# Side-chain swaps in a nanobody against a bacterial nuclear transport factor 2 family protein

Target sequence: MRTLIVFLFILFTIIQNSFAQNNAGIERAALDYIEGFYEGDTTKIKRSIHPDLSKFGYGRDKKTKKYKKGNSMSYDKAIDFAREVANNPKWAAPKDAVKKIEILDVQDKIACVKLTLYWGIDYLLMTKNDNKWMITKVLWQSVD

Starting nanobody: EVQLVESGGGLVQAGGSLRLSCVASGITYYFMMIAWYRQPPGNERDWVATIMFRKDNDADSVKGRFTVSRDNAKNTLYLQMNSLEPEDTATYYCWDLFDRIWGQGTLVTVSS

The target is a bacterial protein of the nuclear transport factor 2 family, possibly one domain of it. Its site includes a helical face bearing Asp80, Phe81, Glu84, Lys90 and Trp91, a strand-and-loop stretch from Lys68 to Asn71, and the loop aromatics Tyr118 and Trp119. The nanobody initially meets the helical face with CDR1, CDR3 and part of CDR2, which also reaches the aromatic loop.

All structures and binding outcomes here come from computation, not experiment. Numbering is sequential along each chain rather than by an antibody scheme. Every swap is in the nanobody, and each mutant is compared with the template, the best design up to that point.

## p.Tyr29Val/p.Tyr30Val/p.Met52Phe

The p.Tyr29Val/p.Tyr30Val/p.Met52Phe mutant is predicted to diminish binding. In the template, Tyr29 has no steady partner, Tyr30 grazes target Gly59 and Ser142, and Met52 rests against target Trp91 and Tyr118. A rigid ring may fit there less easily than methionine, but the mutant has no reliable pose to check. The template stays.

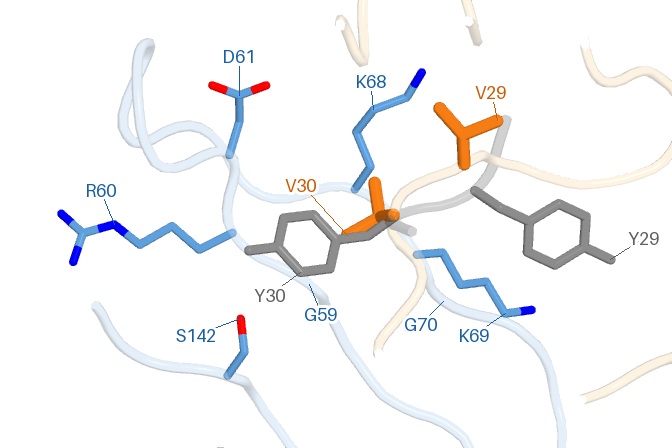
The p.Tyr30Val and p.Tyr29Val swaps near target Gly59, Lys68 and Lys69, with old side chains gray, new ones orange and target residues blue. Each close-up shows one of several predicted models, with close polar atoms joined by dashes; some don't hold up in repeat predictions, and the text doesn't count them.

## p.Tyr29Thr/p.Phe98Glu

With p.Tyr29Thr/p.Phe98Glu, predicted affinity decreases and the binding mode becomes uncertain. Phe98 in CDR3 lies against target Asn71, Met73 and Phe81, a largely nonpolar patch that may accommodate a charge poorly. The Tyr29 swap could also contribute, and neither is kept.

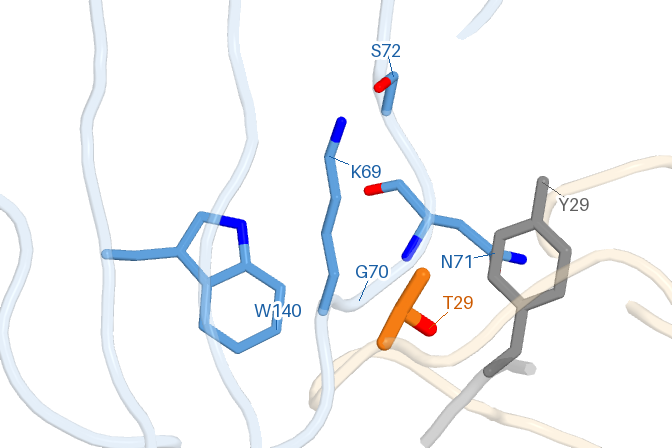
The p.Tyr29Thr swap near target Gly70, Asn71 and Trp140, with the mutant laid onto the template's pose.

## p.Tyr29Val/p.Tyr30Val/p.Lys55Leu

Predicted binding is reduced by p.Tyr29Val/p.Tyr30Val/p.Lys55Leu, and the mutant is dropped. Lys55 in CDR2 leans on target Pro94, but no trustworthy pose shows what leucine does. All the mutants so far replace Tyr29, which might support CDR1 without steadily touching the target, though none isolates it.

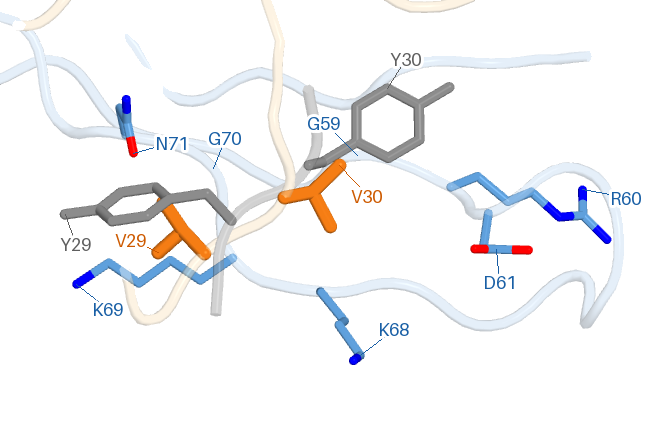
The p.Tyr30Val and p.Tyr29Val swaps beside target Gly59 and Lys68 through Asn71.

## p.Phe53Leu/p.Arg54Met

The modelled interface deteriorates with p.Phe53Leu/p.Arg54Met. Template Phe53 nestles against target Tyr118 and Trp119, while Arg54 hydrogen-bonds to the backbone of target Asp144. Losing both a ring and a polar side chain plausibly loosens CDR2, although the new pose is too uncertain to tell. Both swaps are discarded.

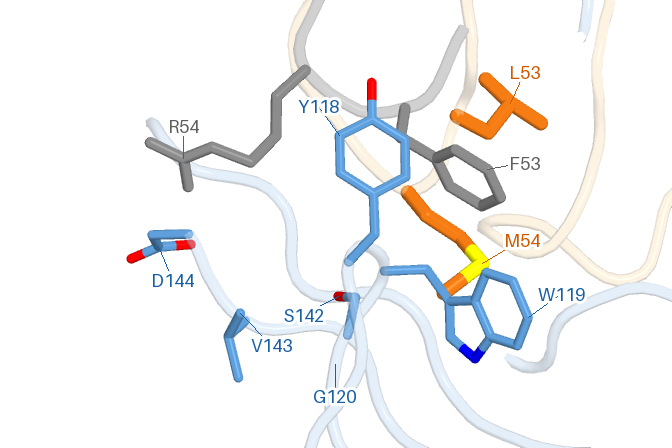
The p.Arg54Met and p.Phe53Leu swaps near target Tyr118, Trp119 and Asp144, overlaid on the template's pose.

## p.Met32Gln/p.Leu97Phe

The p.Met32Gln/p.Leu97Phe mutant is predicted to boost binding and becomes the template. Gln32 reaches target Trp140, where methionine had no lasting contact. Phe97 keeps leucine's contacts with target Phe81, Glu84 and Trp91 and adds Val85. A broader ring probably covers this helical face better, but either swap may supply the gain.

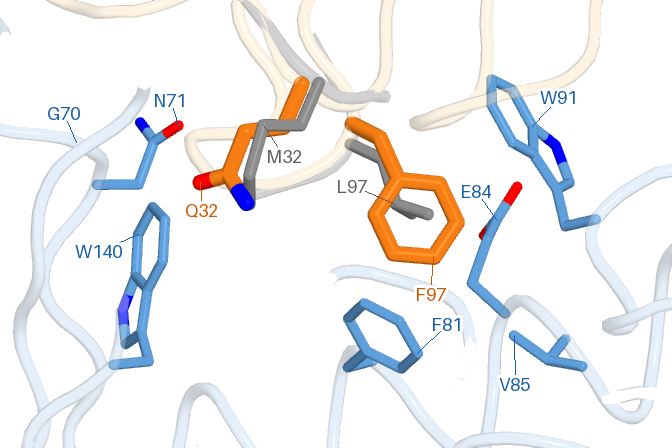
The p.Leu97Phe and p.Met32Gln swaps with target Phe81, Glu84, Val85, Trp91 and Trp140.

## p.Tyr30Ile/p.Met52Phe

Predicted affinity decreases sharply with p.Tyr30Ile/p.Met52Phe, so the template stands. Its Tyr30 contacts target Gly59 and shares a backbone hydrogen bond with Lys69. Its Met52 touches target Trp91, and bonds through its own backbone to Tyr118. The mutant lacks a credible pose. Phe52 is again suspect, though again accompanied by a change at position 30.

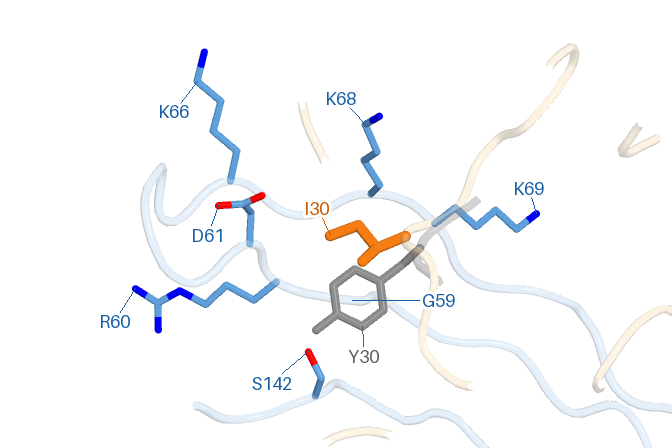
The p.Tyr30Ile swap near target Gly59, Asp61, Lys68 and Lys69.

## p.Ile34Leu/p.Phe98Pro

Predicted binding is improved by p.Ile34Leu/p.Phe98Pro, and both swaps carry forward. Position 34 only brushes target Trp91 either way. Pro98 gives up phenylalanine's packing on target Met73 and Phe81 and merely skims Asn71, so local contacts do not explain the gain.

Proline may reshape CDR3 and reseat the nanobody. Met33 now meets target Glu84, Thr50 meets Lys90, and Lys55 bonds to the Ala92 backbone, while other contacts lapse, including that of Gln32 with target Trp140.

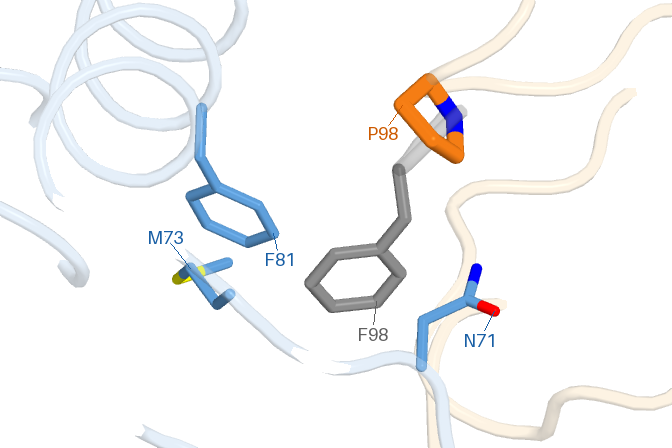
The p.Phe98Pro swap beside target Asn71, Met73 and Phe81.

## p.Met52Arg

On its own, p.Met52Arg is predicted to boost binding, and it joins the template. Arginine preserves methionine's packing against target Phe81 and Trp91. It adds hydrogen bonds to the target's Tyr118 and to the backbone at Phe37, Tyr38 and Trp91. The pocket seems to suit a long chain that passes between aromatic walls and ends in hydrogen-bond donors, which phenylalanine lacks.

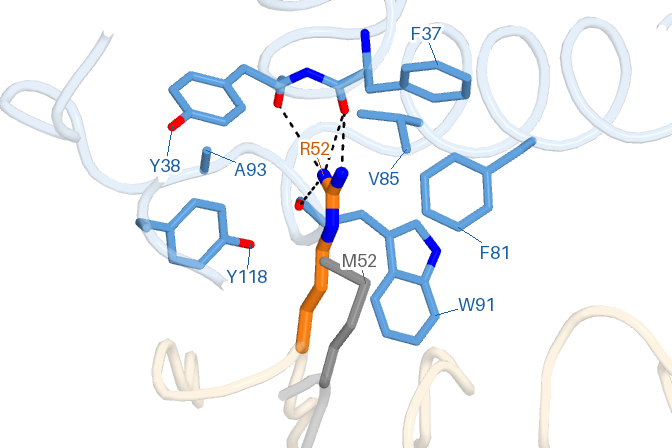
The p.Met52Arg swap among target Phe37, Tyr38, Phe81, Trp91 and Tyr118.

## p.Met33Tyr/p.Leu34Asn/p.Phe53Met

The modelled interface deteriorates severely with p.Met33Tyr/p.Leu34Asn/p.Phe53Met, and no dependable pose remains. Met33 fits among target Phe81, Glu84, Val85 and Trp91, where tyrosine may be too bulky. Asn34 could disturb the nanobody's core, and Met53 removes the ring facing target Tyr118 and Trp119. These causes cannot be separated, and all are left behind.

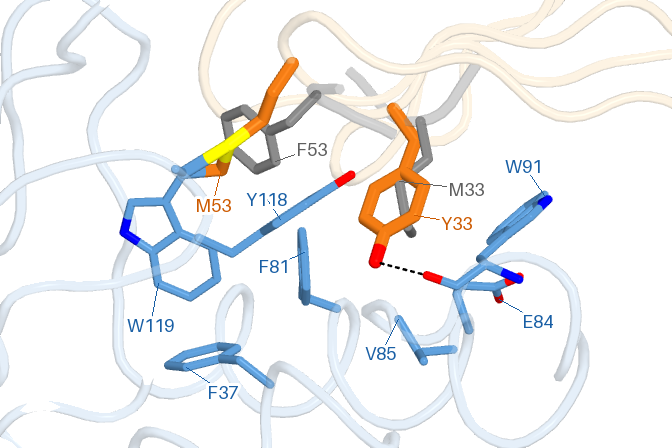
The p.Met33Tyr and p.Phe53Met swaps with target Phe81, Trp91, Tyr118 and Trp119.

## p.Tyr30Val/p.Phe31Asp/p.Arg54Asn

Predicted affinity increases with p.Tyr30Val/p.Phe31Asp/p.Arg54Asn, making this the template. Val30 lies along target Lys68, Lys69 and Gly70, where tyrosine touched Gly59. Asp31 keeps phenylalanine's contacts with target Gly70 and Trp140 and adds hydrogen bonds to Asn71 and its backbone. At position 54, the bond to the target backbone moves from Val143 to Asp144.

Smaller side chains may let CDR1 settle closer. Phe53 also gains target Trp140 and Ser142, though Arg52 loses its bonds to the target backbone. Val30, present in earlier weaker mutants, is evidently tolerated in this setting.

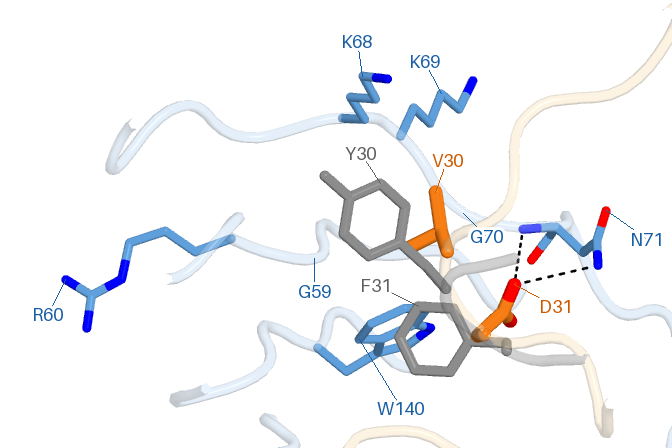
The p.Tyr30Val and p.Phe31Asp swaps with target Lys68 through Asn71 and Trp140.

## p.Thr50Ile/p.Lys55Met/p.Asn57Lys

The modelled interface improves with p.Thr50Ile/p.Lys55Met/p.Asn57Lys, and the set is adopted. Ile50 offers target Lys90 and Trp91 a more nonpolar surface than threonine does. Met55 retains lysine's contacts with target Pro94 and Tyr118 and adds Trp91 and Ala93. Lys57 bonds to the target backbone at both Lys90 and Ala92, where asparagine reached only Lys90. Together they appear to enclose the Trp91 region more fully, and Arg52 and Asn54 gain hydrogen bonds to target Tyr118.

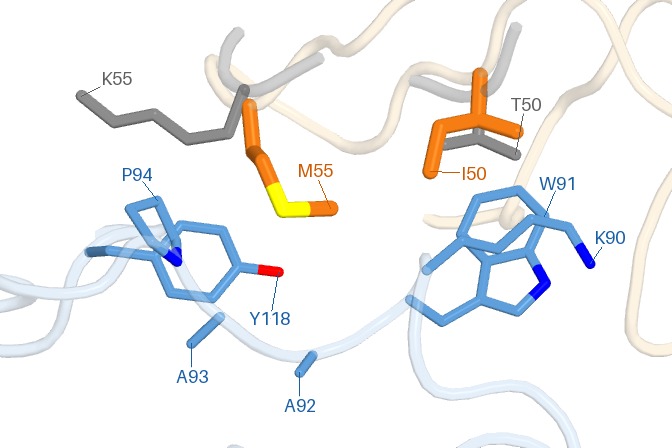
The p.Lys55Met and p.Thr50Ile swaps along target Lys90 through Pro94 and Tyr118.

## p.Phe53His

Predicted binding is essentially unchanged by p.Phe53His, and the template keeps phenylalanine. Histidine still sits against target Trp119 and Trp140 but loses Ser142. A smaller, more polar ring apparently serves these tryptophans about as well.

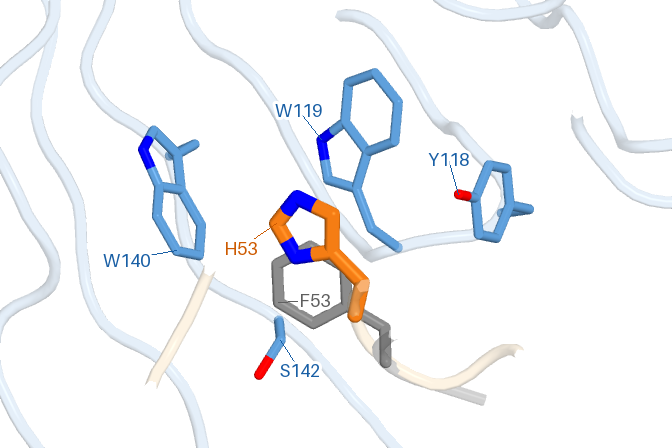
The p.Phe53His swap near target Trp119, Trp140 and Ser142.

## p.Met33Asn/p.Phe97Met

The p.Met33Asn/p.Phe97Met mutant is predicted to diminish binding greatly and is set aside. Short, polar Asn33 holds only target Phe81, losing Glu84 and Trp91. Met97 keeps target Phe81 and Glu84 but trades Asp80 for Trp91. Asp31 also loses several contacts, suggesting that poorer packing on the helical face unsettles CDR1.

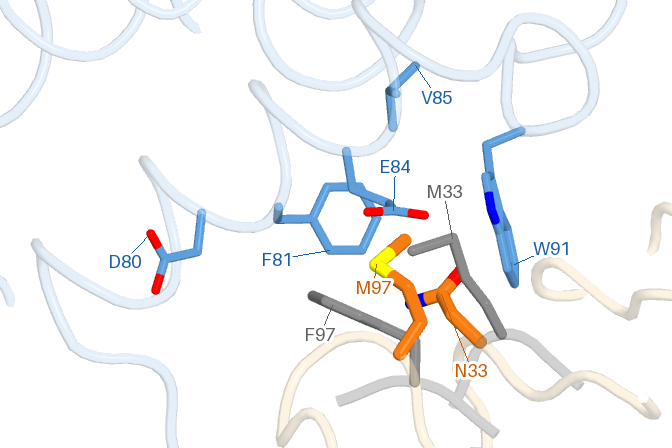
The p.Phe97Met and p.Met33Asn swaps against target Asp80, Phe81, Glu84 and Trp91.

## p.Thr28Asn/p.Ile50Thr

With p.Thr28Asn/p.Ile50Thr, predicted binding is reduced, and the template is retained. Asn28 exchanges packing on target Lys68 for hydrogen bonds with Lys69 and Asn71. Thr50 bonds to target Trp91 but leaves Lys90, while Ala35 and Met55 lose touch with Trp91. The new polar contacts seem not to repay the lost packing.

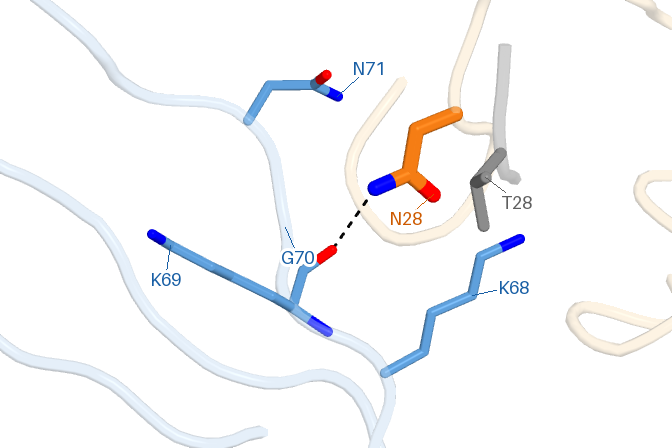
The p.Thr28Asn swap beside target Lys68, Lys69 and Asn71.

## p.Asp31Glu/p.Ile51Trp

Predicted affinity holds about level with p.Asp31Glu/p.Ile51Trp, which is not adopted. Glu31 keeps none of aspartate's steady contacts with target Gly70, Asn71 and Trp140, and position 51 still only grazes Trp91. Gains elsewhere, such as Asn54 bonding to the target's Val143 backbone, may compensate, or Asp31 may matter less than its contacts suggest.

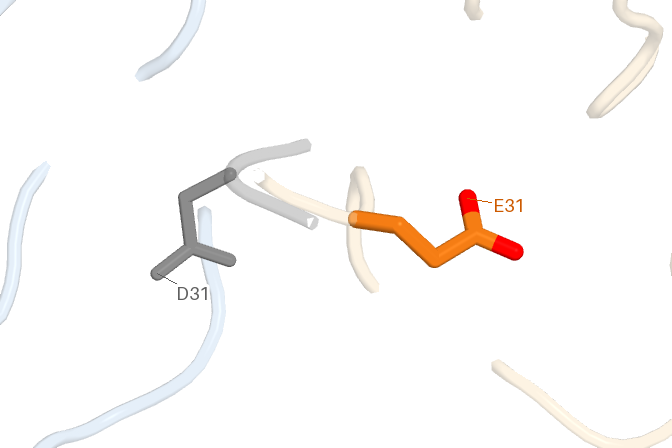
The p.Asp31Glu swap, with the template laid onto the new pose and no target residue close enough to draw.

## p.Phe97Met

Alone, p.Phe97Met makes the modelled interface deteriorate markedly, so Phe97 stays. Methionine still touches target Phe81 and Glu84 but not Asp80, and nanobody Arg100 loses its salt bridge to Asp80. The rigid ring probably both covers the helix and positions CDR3. This swap could by itself account for the large predicted loss with p.Met33Asn/p.Phe97Met.

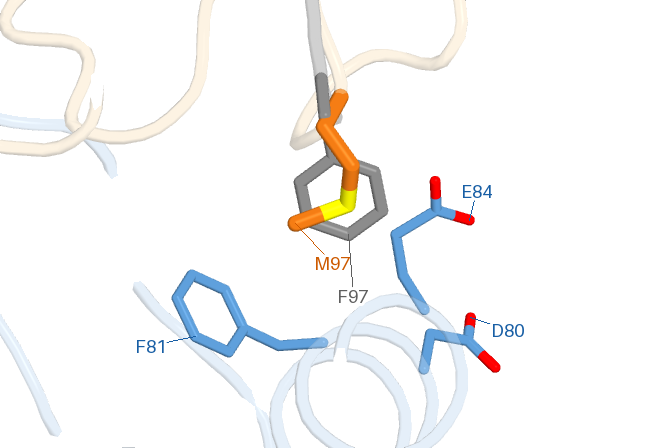
The p.Phe97Met swap against target Asp80, Phe81 and Glu84.

## p.Ala35Phe/p.Arg52Tyr

Predicted affinity decreases with p.Ala35Phe/p.Arg52Tyr, and neither swap is kept. Tyr52 still meets target Phe81 but replaces arginine's hydrogen bond to Tyr118 with simple packing. Phe35, like alanine, touches target Trp91, yet Met55 loses Trp91 and Met33 loses Glu84. The added rings may crowd their neighbours away.

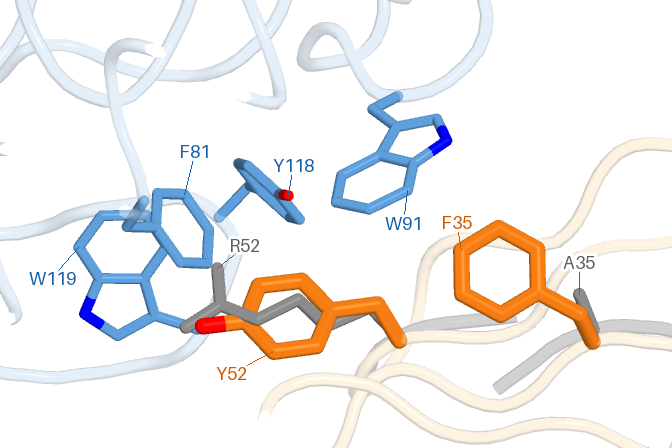
The p.Arg52Tyr and p.Ala35Phe swaps among target Phe81, Trp91, Tyr118 and Trp119.

## The resulting nanobody and what the target favors

The best design is the template established by p.Thr50Ile/p.Lys55Met/p.Asn57Lys. Its predicted binding is far better than the starting nanobody's, and its interface is modelled with confidence.

Final sequence: EVQLVESGGGLVQAGGSLRLSCVASGITYVDQMLAWYRQPPGNERDWVAIIRFNMDKDADSVKGRFTVSRDNAKNTLYLQMNSLEPEDTATYYCWDFPDRIWGQGTLVTVSS

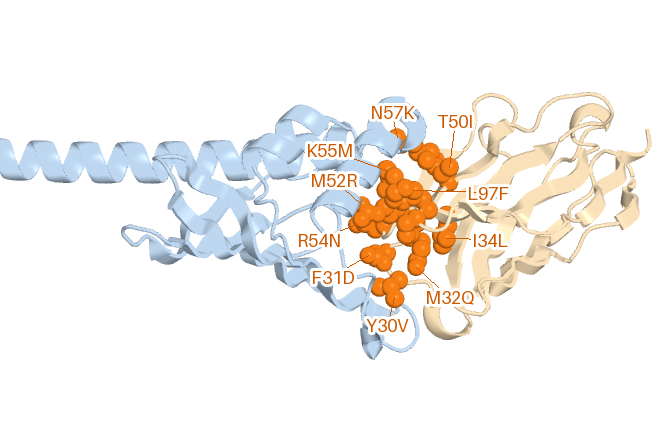
The whole final complex, with the target pale blue, the nanobody pale orange and side chains that differ from the start as orange spheres.

The predictions favor a nonpolar collar around target Trp91, formed by Met33, a small Ala35, Ile50, Met55 and Trp95. Single swaps give the clearest evidence, supporting phenylalanine at 97 against target Phe81 and its helix, arginine at 52 reaching toward target Tyr118, and a ring, phenylalanine or histidine, at 53 beside target Trp119 and Trp140.

Polar partners line the rim in the favored model. Arg100 pairs with target Asp80 and Glu84, Asn54 and Lys57 bond to the target backbone, and compact Val30 and Asp31 follow the Lys68 to Asn71 stretch, although Asp31 appears replaceable.

The predictions most clearly disfavor methionine at 97. On weaker evidence from combined swaps, they also argue against rings at 35 or 52, replacing Tyr29 or Met33, glutamate at 98, and trading packing around target Trp91 for extra hydrogen bonds.